The target is an acyl-CoA thioesterase domain-containing protein from Rhodococcus.

Target sequence: MATPPEFDVWIRLLTDLDFTAQERAAVLLDALPPGLFATLTMPVAIPTIEFTAHFTPEHLTADPRTLSPWYRLRHGTAWATDTLCVDESELFDSTGRLAARARQLRRILS

Starting nanobody, numbered sequentially along the chain: DVQLQASGGGSVQAGGSLRLSCVASQNQFPFKSMGWYRQVPGSQRERVALIGKVLIALAGSVEGRFTISRDNAKNSIYLQMNNLKPEDSAVYYCRAKADDFYWGQGTQVTVSS

Computed backbone of the complex, before any changes:
């Protein structure tokens, strides 16, 4: 990524009993506010229009009980106009292996 | 109206520990999330830690050293800061998110080498 993401954090669920590795990753990919919020000083409504996630085969089949609950999430706005923005996300497991990627199209309501 | 009361700041030598506390005035309203931000003069506020209903997030710069926790009965969050470094020196702000977001007053943390 040529530009630093607005969010580069370690993240985990407080509880994920009964979650598959895929479900855990999916919830985490949608956990942060739009990257654009890092530049805003006032609340703005930015609902999701479309969310797409792709999971690595290794993570789809992993036993969540053997995985660390901590992931690194890199999340930012790829582009924005006055009315639309796209966020991109990369989710890495605790060992630095890619678990999932996501792209989220949002409407900017002013 | 929600007010956030932060405490626990102070001066400590590098390698030391501090614990920040933030108490919300309304204890019957669970926030969607609460967290800590920090700011050094001349810089933007940096997200340090966030605790939501089902998740925790930490800045990479504090992972392994800081722990965020919540006591819902007291409507409070805590930031345990271990192995403090001079670059952790900043004003720390508590933030709560409900329909709107609310900020507490800053508390100064100073880490001397």
């Amino acid at each position: 990524m040529a530009t630093p993401p607005e969010f580069d954090v370690w993240i985990r669920l407080l509880t994920d009993l009964d979650f598959t590795a895929q479900e855990r990753a999916a919830v985490l990919l949608d956990a942060l506010p739009p990257g654009l919020f890092a530049t805003l000083t006032m609340p703005v409504a930015i609902p999701t229009i479309e969310f797409t996630a792709h999971f690595t085969p290794e993570h789809l089949t992993a036993d969540p009980r053997t995985l660390s609950p901590w992931y690194r999430l890199r999340h930012g706005t790829a582009w924005a106009t006055d009315t639309l923005c796209v966020d991109e996300s990369e989710l890495f497991d605790s060992t630095g292996r890619l678990a999932a990627r996501a792209r989220q199209l949002r409407r900017i309501l002013s | 109206d929600v007010q956030l009361q932060a405490s626990g700041g102070g001066s400590v030598q590098a390698g030391g520990s501090l614990r920040l506390s933030c108490v919300a005035s309304q204890n019957q309203f669970p926030f969607k999330s609460m967290g800590w931000y920090r700011q050094v003069p001349g810089s933007q506020r940096e997200r340090v830690a966030l605790i939501g209903k089902v998740l925790i997030a930490l800045a990479g710069s504090v992972e392994g050293r800081f722990t965020i926790s919540r006591d819902n009965a007291k409507n409070s969050i805590y930031l345990q800061m271990n192995n403090l470094k001079p670059e952790d020196s900043a004003v720390y702000y508590c933030r709560a998110k409900a329909d709107d977001f609310y900020w507490g007053q800053g508390t100064q943390v100073t880490v001397s080498s």

All structures and outcomes here were computed rather than measured, and real binding may differ.

The first round changed Gly52 to Ser and Val54 to Leu in the binder's CDR2, and the nanobody was predicted to grip the target better. Position 52 still only grazed target Leu14, and position 54 kept its backbone hydrogen bond to that residue. The pose shifted and binder Ile56 lost contact with target Trp70, but nothing in the contacts explained the gain. This variant became the parent.

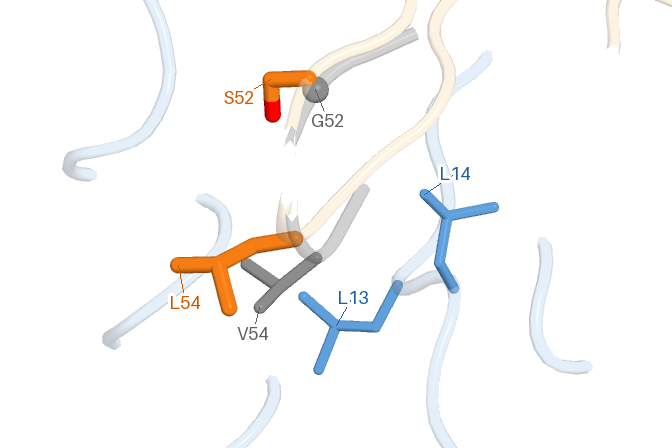
Val54 to Leu and Gly52 to Ser near target Leu13 and Leu14, with old side chains gray, new ones orange and target residues blue. In every panel, a dashed line is a polar contact in that particular model; the text follows the consensus of the predictions, so the two can differ.

The variant with Leu54 to Arg and Ile56 to Val was, by prediction, about as good a binder as the parent, which stayed. The backbone hydrogen bonds from 54 to target Leu14 and from 56 to target Arg12 survived. Val56, still branched and hydrophobic, touched Trp70 as well as Leu14. Position 54 bound through its main chain, which may explain why so different a side chain was tolerated.

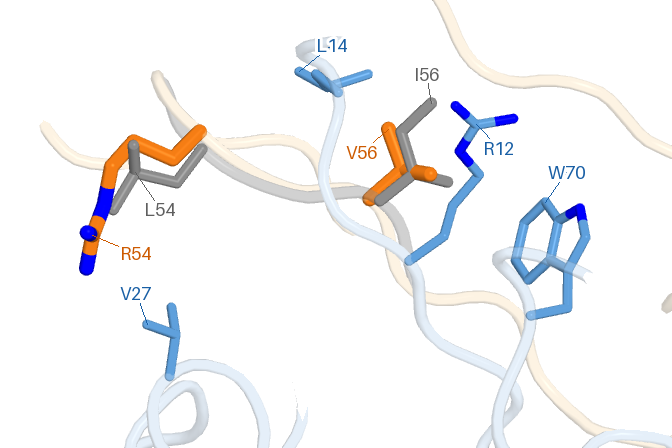
Ile56 to Val and Leu54 to Arg with target Arg12, Leu14, Val27 and Trp70.

The binder bearing Ser52 to Ala and, in CDR3, Arg95 to Phe was expected to stick less well than the parent. Ala52 brushed target Leu14 as serine had, and neither residue at 95 made a lasting contact. Binder Leu55, Ile56 and Phe101 actually gained contacts with target Leu28, Trp70 and Pro33, respectively, so the interface offered no clear reason for the decline.

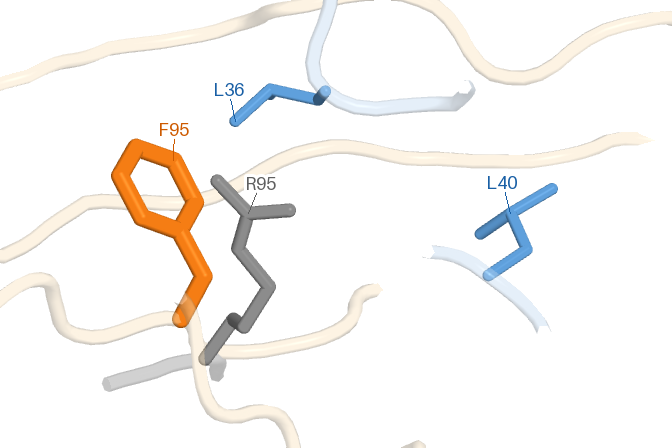
Arg95 to Phe with target Leu36 and Leu40.

Next came Ile56 to Tyr and Leu58 to Phe, and the prediction was sharply reduced binding. The complex could no longer be modelled reliably. In the parent, these residues hydrogen-bonded to the backbone of target Arg12 and Trp10, pairing CDR2 with a target strand, while their side chains lay against Leu14 and Trp70. The added bulk may have disturbed that pairing, though neither ring could be blamed individually.

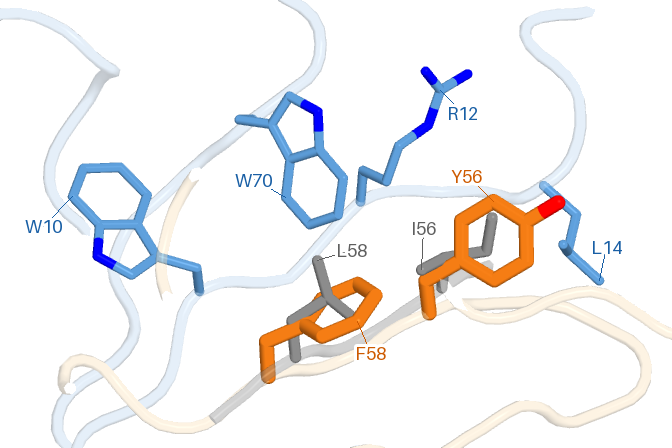
Ile56 to Tyr and Leu58 to Phe with target Trp10, Arg12, Leu14 and Trp70.

With Leu55 to Thr, Ile56 to Thr and Ala57 to Arg, the modelled grip was weaker. The pose moved, with Thr55 adding target Arg12 to its Ile11 and Leu13 contacts, Thr56 keeping the old interactions, and Arg57 trading Val9 for Leu32 while still touching Ile11. Polar and charged groups now faced a largely hydrophobic surface, probably a poor exchange.

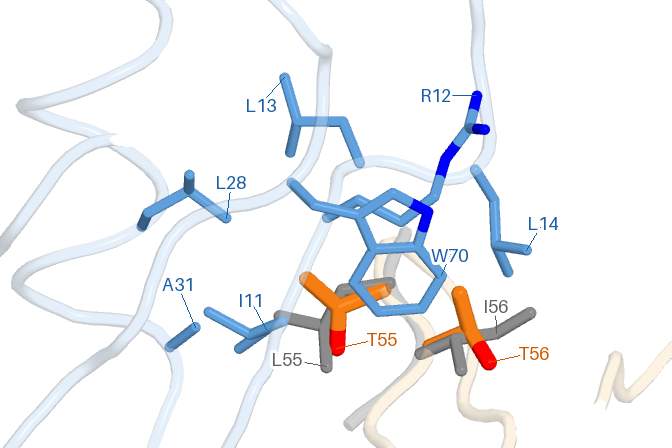
Leu55 to Thr and Ile56 to Thr with target Ile11 to Leu14, Leu28, Ala31 and Trp70.

The Leu55 to Tyr variant was predicted to be a far better binder than the parent, and replaced it. Leucine had rested on target Ile11 and Leu13, whereas tyrosine reached from Ile11 across to Ala31 and Leu32. This lone substitution earned the credit, probably because the broad ring covered more of the hydrophobic patch beside the strand.

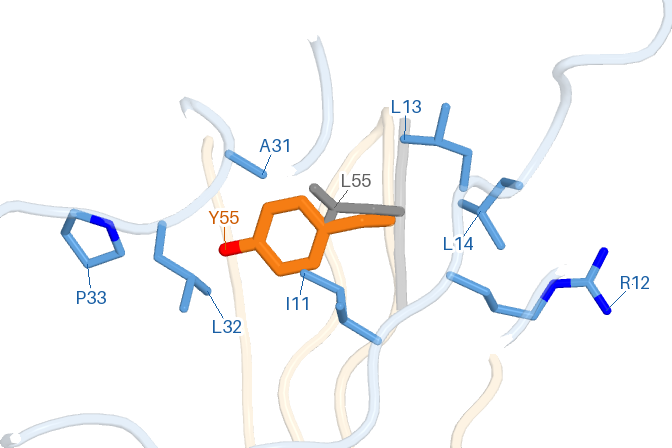
Leu55 to Tyr with target Ile11 to Leu14 and Ala31 to Pro33.

The binder carrying Leu54 to Val, Tyr55 to Met and Leu58 to Trp was computed to stick far less well, with no trustworthy placement on the target. Valine at 54 had been compatible with docking in the starting design. The likelier causes were losing the ring over target Ile11, Ala31 and Leu32, or crowding target Trp70 with a large indole.

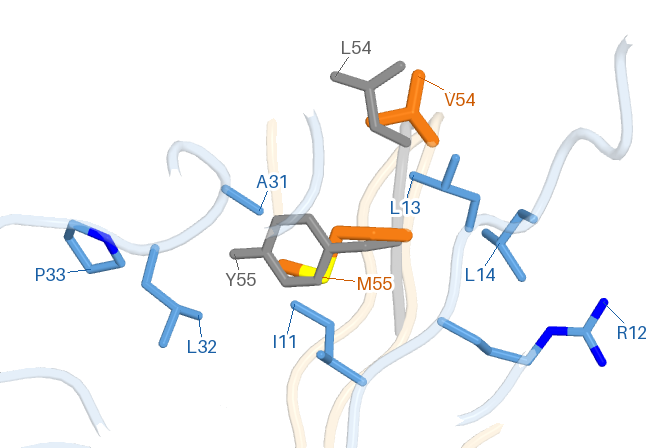
Tyr55 to Met and Leu54 to Val with target Ile11 to Leu14 and Ala31 to Pro33.

For Tyr55 to Asn with Leu58 to Phe, the prediction was a large loss of binding. Again no reliable complex emerged. A short, polar asparagine would be a poor cover for the patch that tyrosine had occupied, although the simultaneous change beside target Trp70 left the cause unresolved.

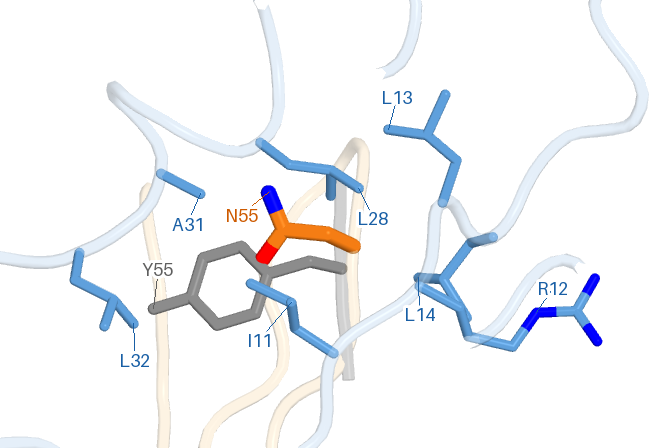
Tyr55 to Asn with target Ile11 to Leu14, Leu28, Ala31 and Leu32.

With Leu50 to Phe in CDR2, plus Asp100 to Asn and Phe101 to Tyr in CDR3, the predicted grip was far worse. Phe101 had lain against target Met42 and Pro43, and Asp100 had grazed Pro43, but neither replacement held a steady contact. Phe50, unlike the glancing leucine, settled against target Leu32, while binder Tyr55 lost that residue and gained a hydrogen bond to the Ala31 backbone. Phe50 may have competed with Tyr55, and the added hydroxyl at 101 may have suited its nonpolar site poorly.

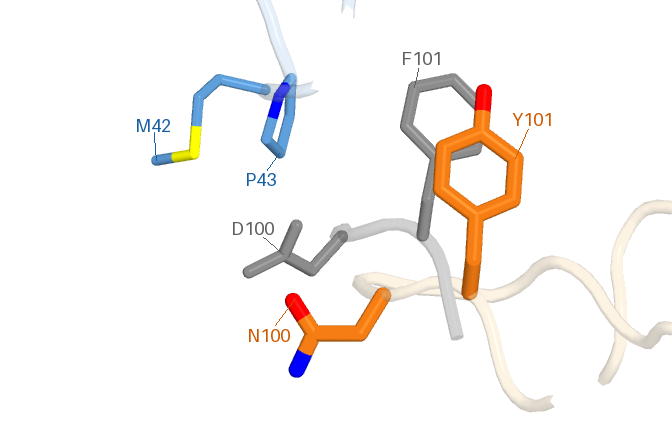
Phe101 to Tyr and Asp100 to Asn with target Met42 and Pro43.

The variant combining Ala57 to Val and Phe101 to Val was a worse binder than the parent in the model. Val57 touched the same target residues as alanine, Val9 and Ile11. Val101, however, lost Met42 and Pro43, presumably for lack of reach, and binder Tyr55 again slipped off target Leu32.

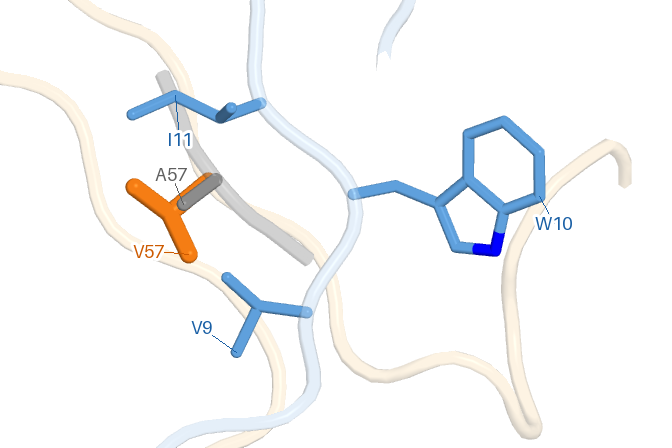
Ala57 to Val with target Val9, Trp10 and Ile11.

The binder with Ile56 to Val and Ala57 to Ile was expected to hold the target less well. Val56 kept its hydrogen bond but no longer packed against target Arg12, and Ile57 added Leu32 to alanine's contacts. Binder Ile51 gained target Leu14, while Phe101 lost Pro43. Since Val56 had been tolerated earlier, albeit in another background, bulk at 57 was the stronger suspect.

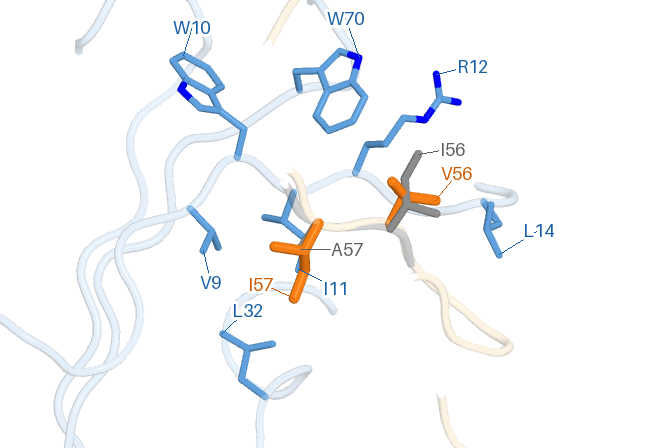
Ile56 to Val and Ala57 to Ile with target Val9 to Arg12, Leu14, Leu32 and Trp70.

Another round brought Leu50 to Val, Leu58 to Pro and Phe101 to Met, and predicted binding fell steeply. No dependable docking remained. Proline lacks an amide hydrogen and constrains the backbone, so it could have broken the pairing with target Trp10. The other substitutions shortened a side chain near target Phe7 and removed the ring from Met42 and Pro43.

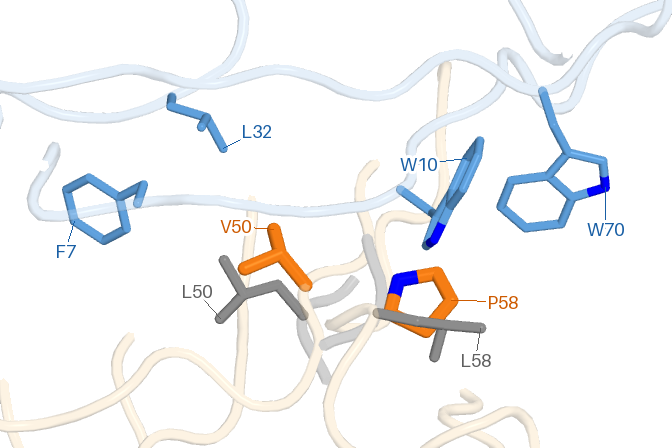
Leu58 to Pro and Leu50 to Val with target Phe7, Trp10, Leu32 and Trp70.

With Tyr55 to Asp, Ile56 to Asp and Ala57 to Gly, the computed grip was far weaker, and the binder's position was uncertain. Two carboxylates replaced side chains that had covered hydrophobic surface, and glycine removed the methyl against target Val9 and Ile11. Burying those charges would probably be costly, even with target Arg12 nearby.

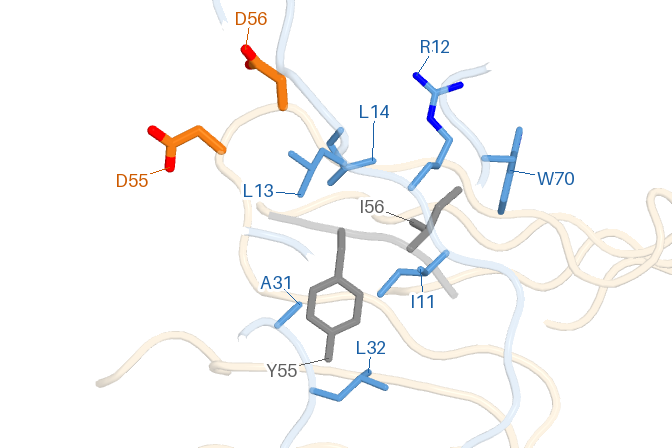
Tyr55 to Asp and Ile56 to Asp, laid onto the parent's pose, with target Ile11 to Leu14, Ala31, Leu32 and Trp70.

The variant with Leu58 to Phe and, in CDR3, Lys97 to Leu and Asp99 to Asn was predicted to be a better binder, and became the parent. Phe58 kept the Trp10 hydrogen bond and the Trp70 contact, so phenylalanine could be accommodated here despite its presence in two earlier losses. Lys97 had merely skimmed target Pro43, but Leu97 nestled against Pro33 and Phe37, a plausible hydrophobic gain. Asn99 stayed marginal, like the aspartate. In the binder's framework, Tyr37 and Arg45 now reached target Thr3 and Met1, and Arg47 hydrogen-bonded to the Pro4 backbone. The credit could not be divided among the substitutions.

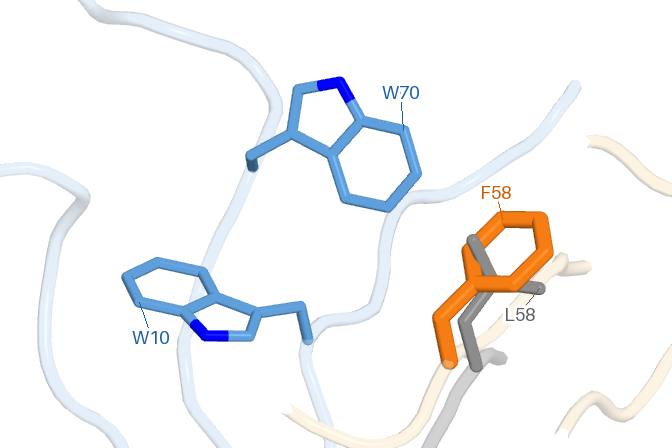
Leu58 to Phe with target Trp10 and Trp70.

The binder bearing Ser52 to Ala, Ala57 to Glu and Leu97 to Ile was modelled as sticking far less well than the parent. Ala52 still only brushed target Leu14, but Glu57 put a charge against Val9 and Ile11. Ile97 lost Pro33 and Phe37 and just grazed Pro43, suggesting that shape mattered as well as hydrophobicity. The new framework contacts disappeared, and a hydrogen bond from binder Tyr55 to the target's Ala31 backbone evidently did not compensate.

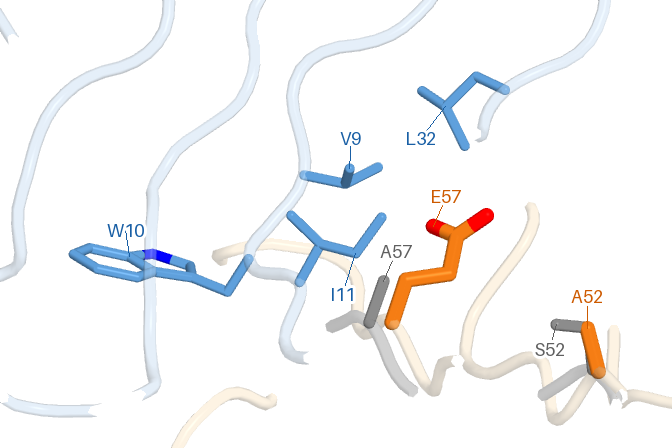
Ala57 to Glu and Ser52 to Ala with target Val9 to Ile11 and Leu32.

For Leu50 to Val with Ile56 to Ser, the prediction was much weaker binding. Val50 no longer reached target Phe7. Ser56 retained the backbone hydrogen bond but gave up all packing against Arg12, Leu14 and Trp70, which suggested that strand pairing needed side-chain support. Binder Ile51 picked up Leu14, but the framework again let go of target Met1, Thr3 and Pro4.

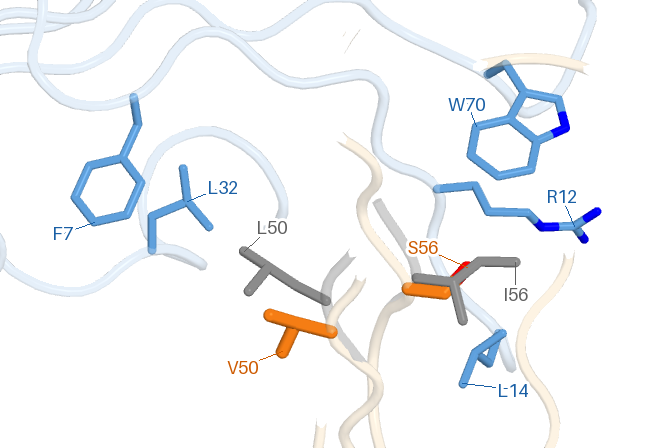
Ile56 to Ser and Leu50 to Val with target Phe7, Arg12, Leu14, Leu32 and Trp70.

With Ile56 to Trp and Ala57 to Leu, the expected grip was far worse. Both larger residues kept their predecessors' contacts, so the local picture explained little. Binder Arg47 switched its hydrogen bond from the target's Pro4 backbone to that of Ala38, and the contacts with Met1 and Thr3 vanished. Extra bulk along the strand may have displaced the framework.

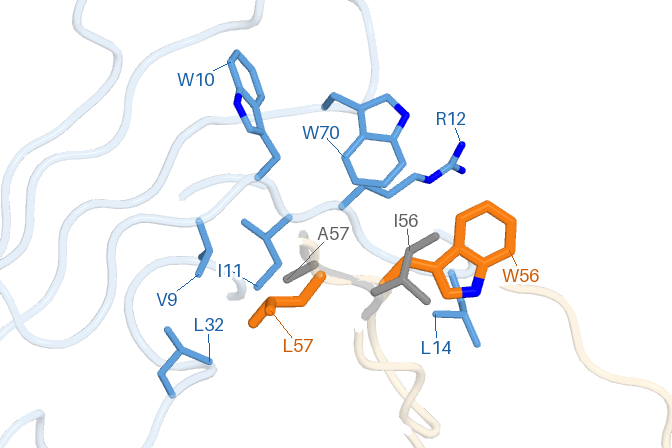
Ile56 to Trp and Ala57 to Leu with target Val9 to Arg12, Leu14, Leu32 and Trp70.

The best design overall came from round fourteen and carried Ser52, Leu54, Tyr55, Phe58, Leu97 and Asn99. It was predicted to bind far better than the starting nanobody, with a confidently modelled interface.

Final sequence: DVQLQASGGGSVQAGGSLRLSCVASQNQFPFKSMGWYRQVPGSQRERVALISKLYIAFAGSVEGRFTISRDNAKNSIYLQMNNLKPEDSAVYYCRALANDFYWGQGTQVTVSS

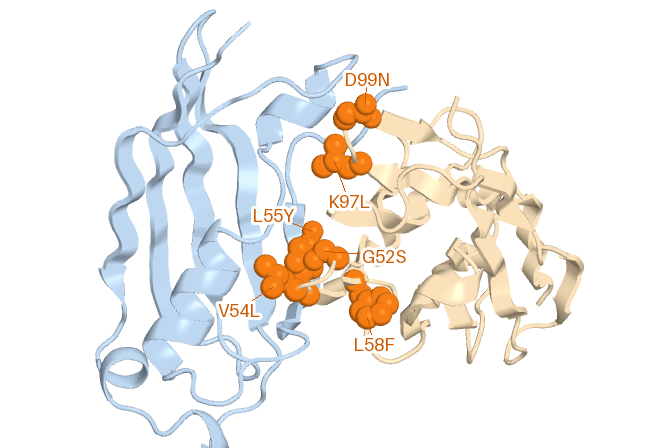
The whole final complex, with the target pale blue, the binder pale orange and side chains that differ from the start as orange spheres.

The predictions favored a CDR2 paired with the target's strand, through backbone hydrogen bonds from binder positions 54, 56 and 58 to target Leu14, Arg12 and Trp10. The clearest preference was for tyrosine at 55, covering target Ile11, Leu13, Ala31 and Leu32. Around it, they favored a medium, branched hydrophobe at 56, a small alanine at 57 against target Val9 and Ile11, and leucine or phenylalanine at 58 against Trp70. Position 54 appeared more permissive.

Beyond the strand, the favored design placed Leu50 on target Phe7, Leu97 on Pro33 and Phe37, and Phe101 against Phe37 and Leu40 to Pro43, while its framework held the target's N-terminal segment. The predictions disfavored variants with charged or small polar side chains at 55 to 57, large aromatics at 56, anything bigger than alanine at 57, proline or tryptophan at 58, or replacements for Leu50 and Phe101. Those substitutions were all tested in combination, so each warning is less certain than the preference for Tyr55.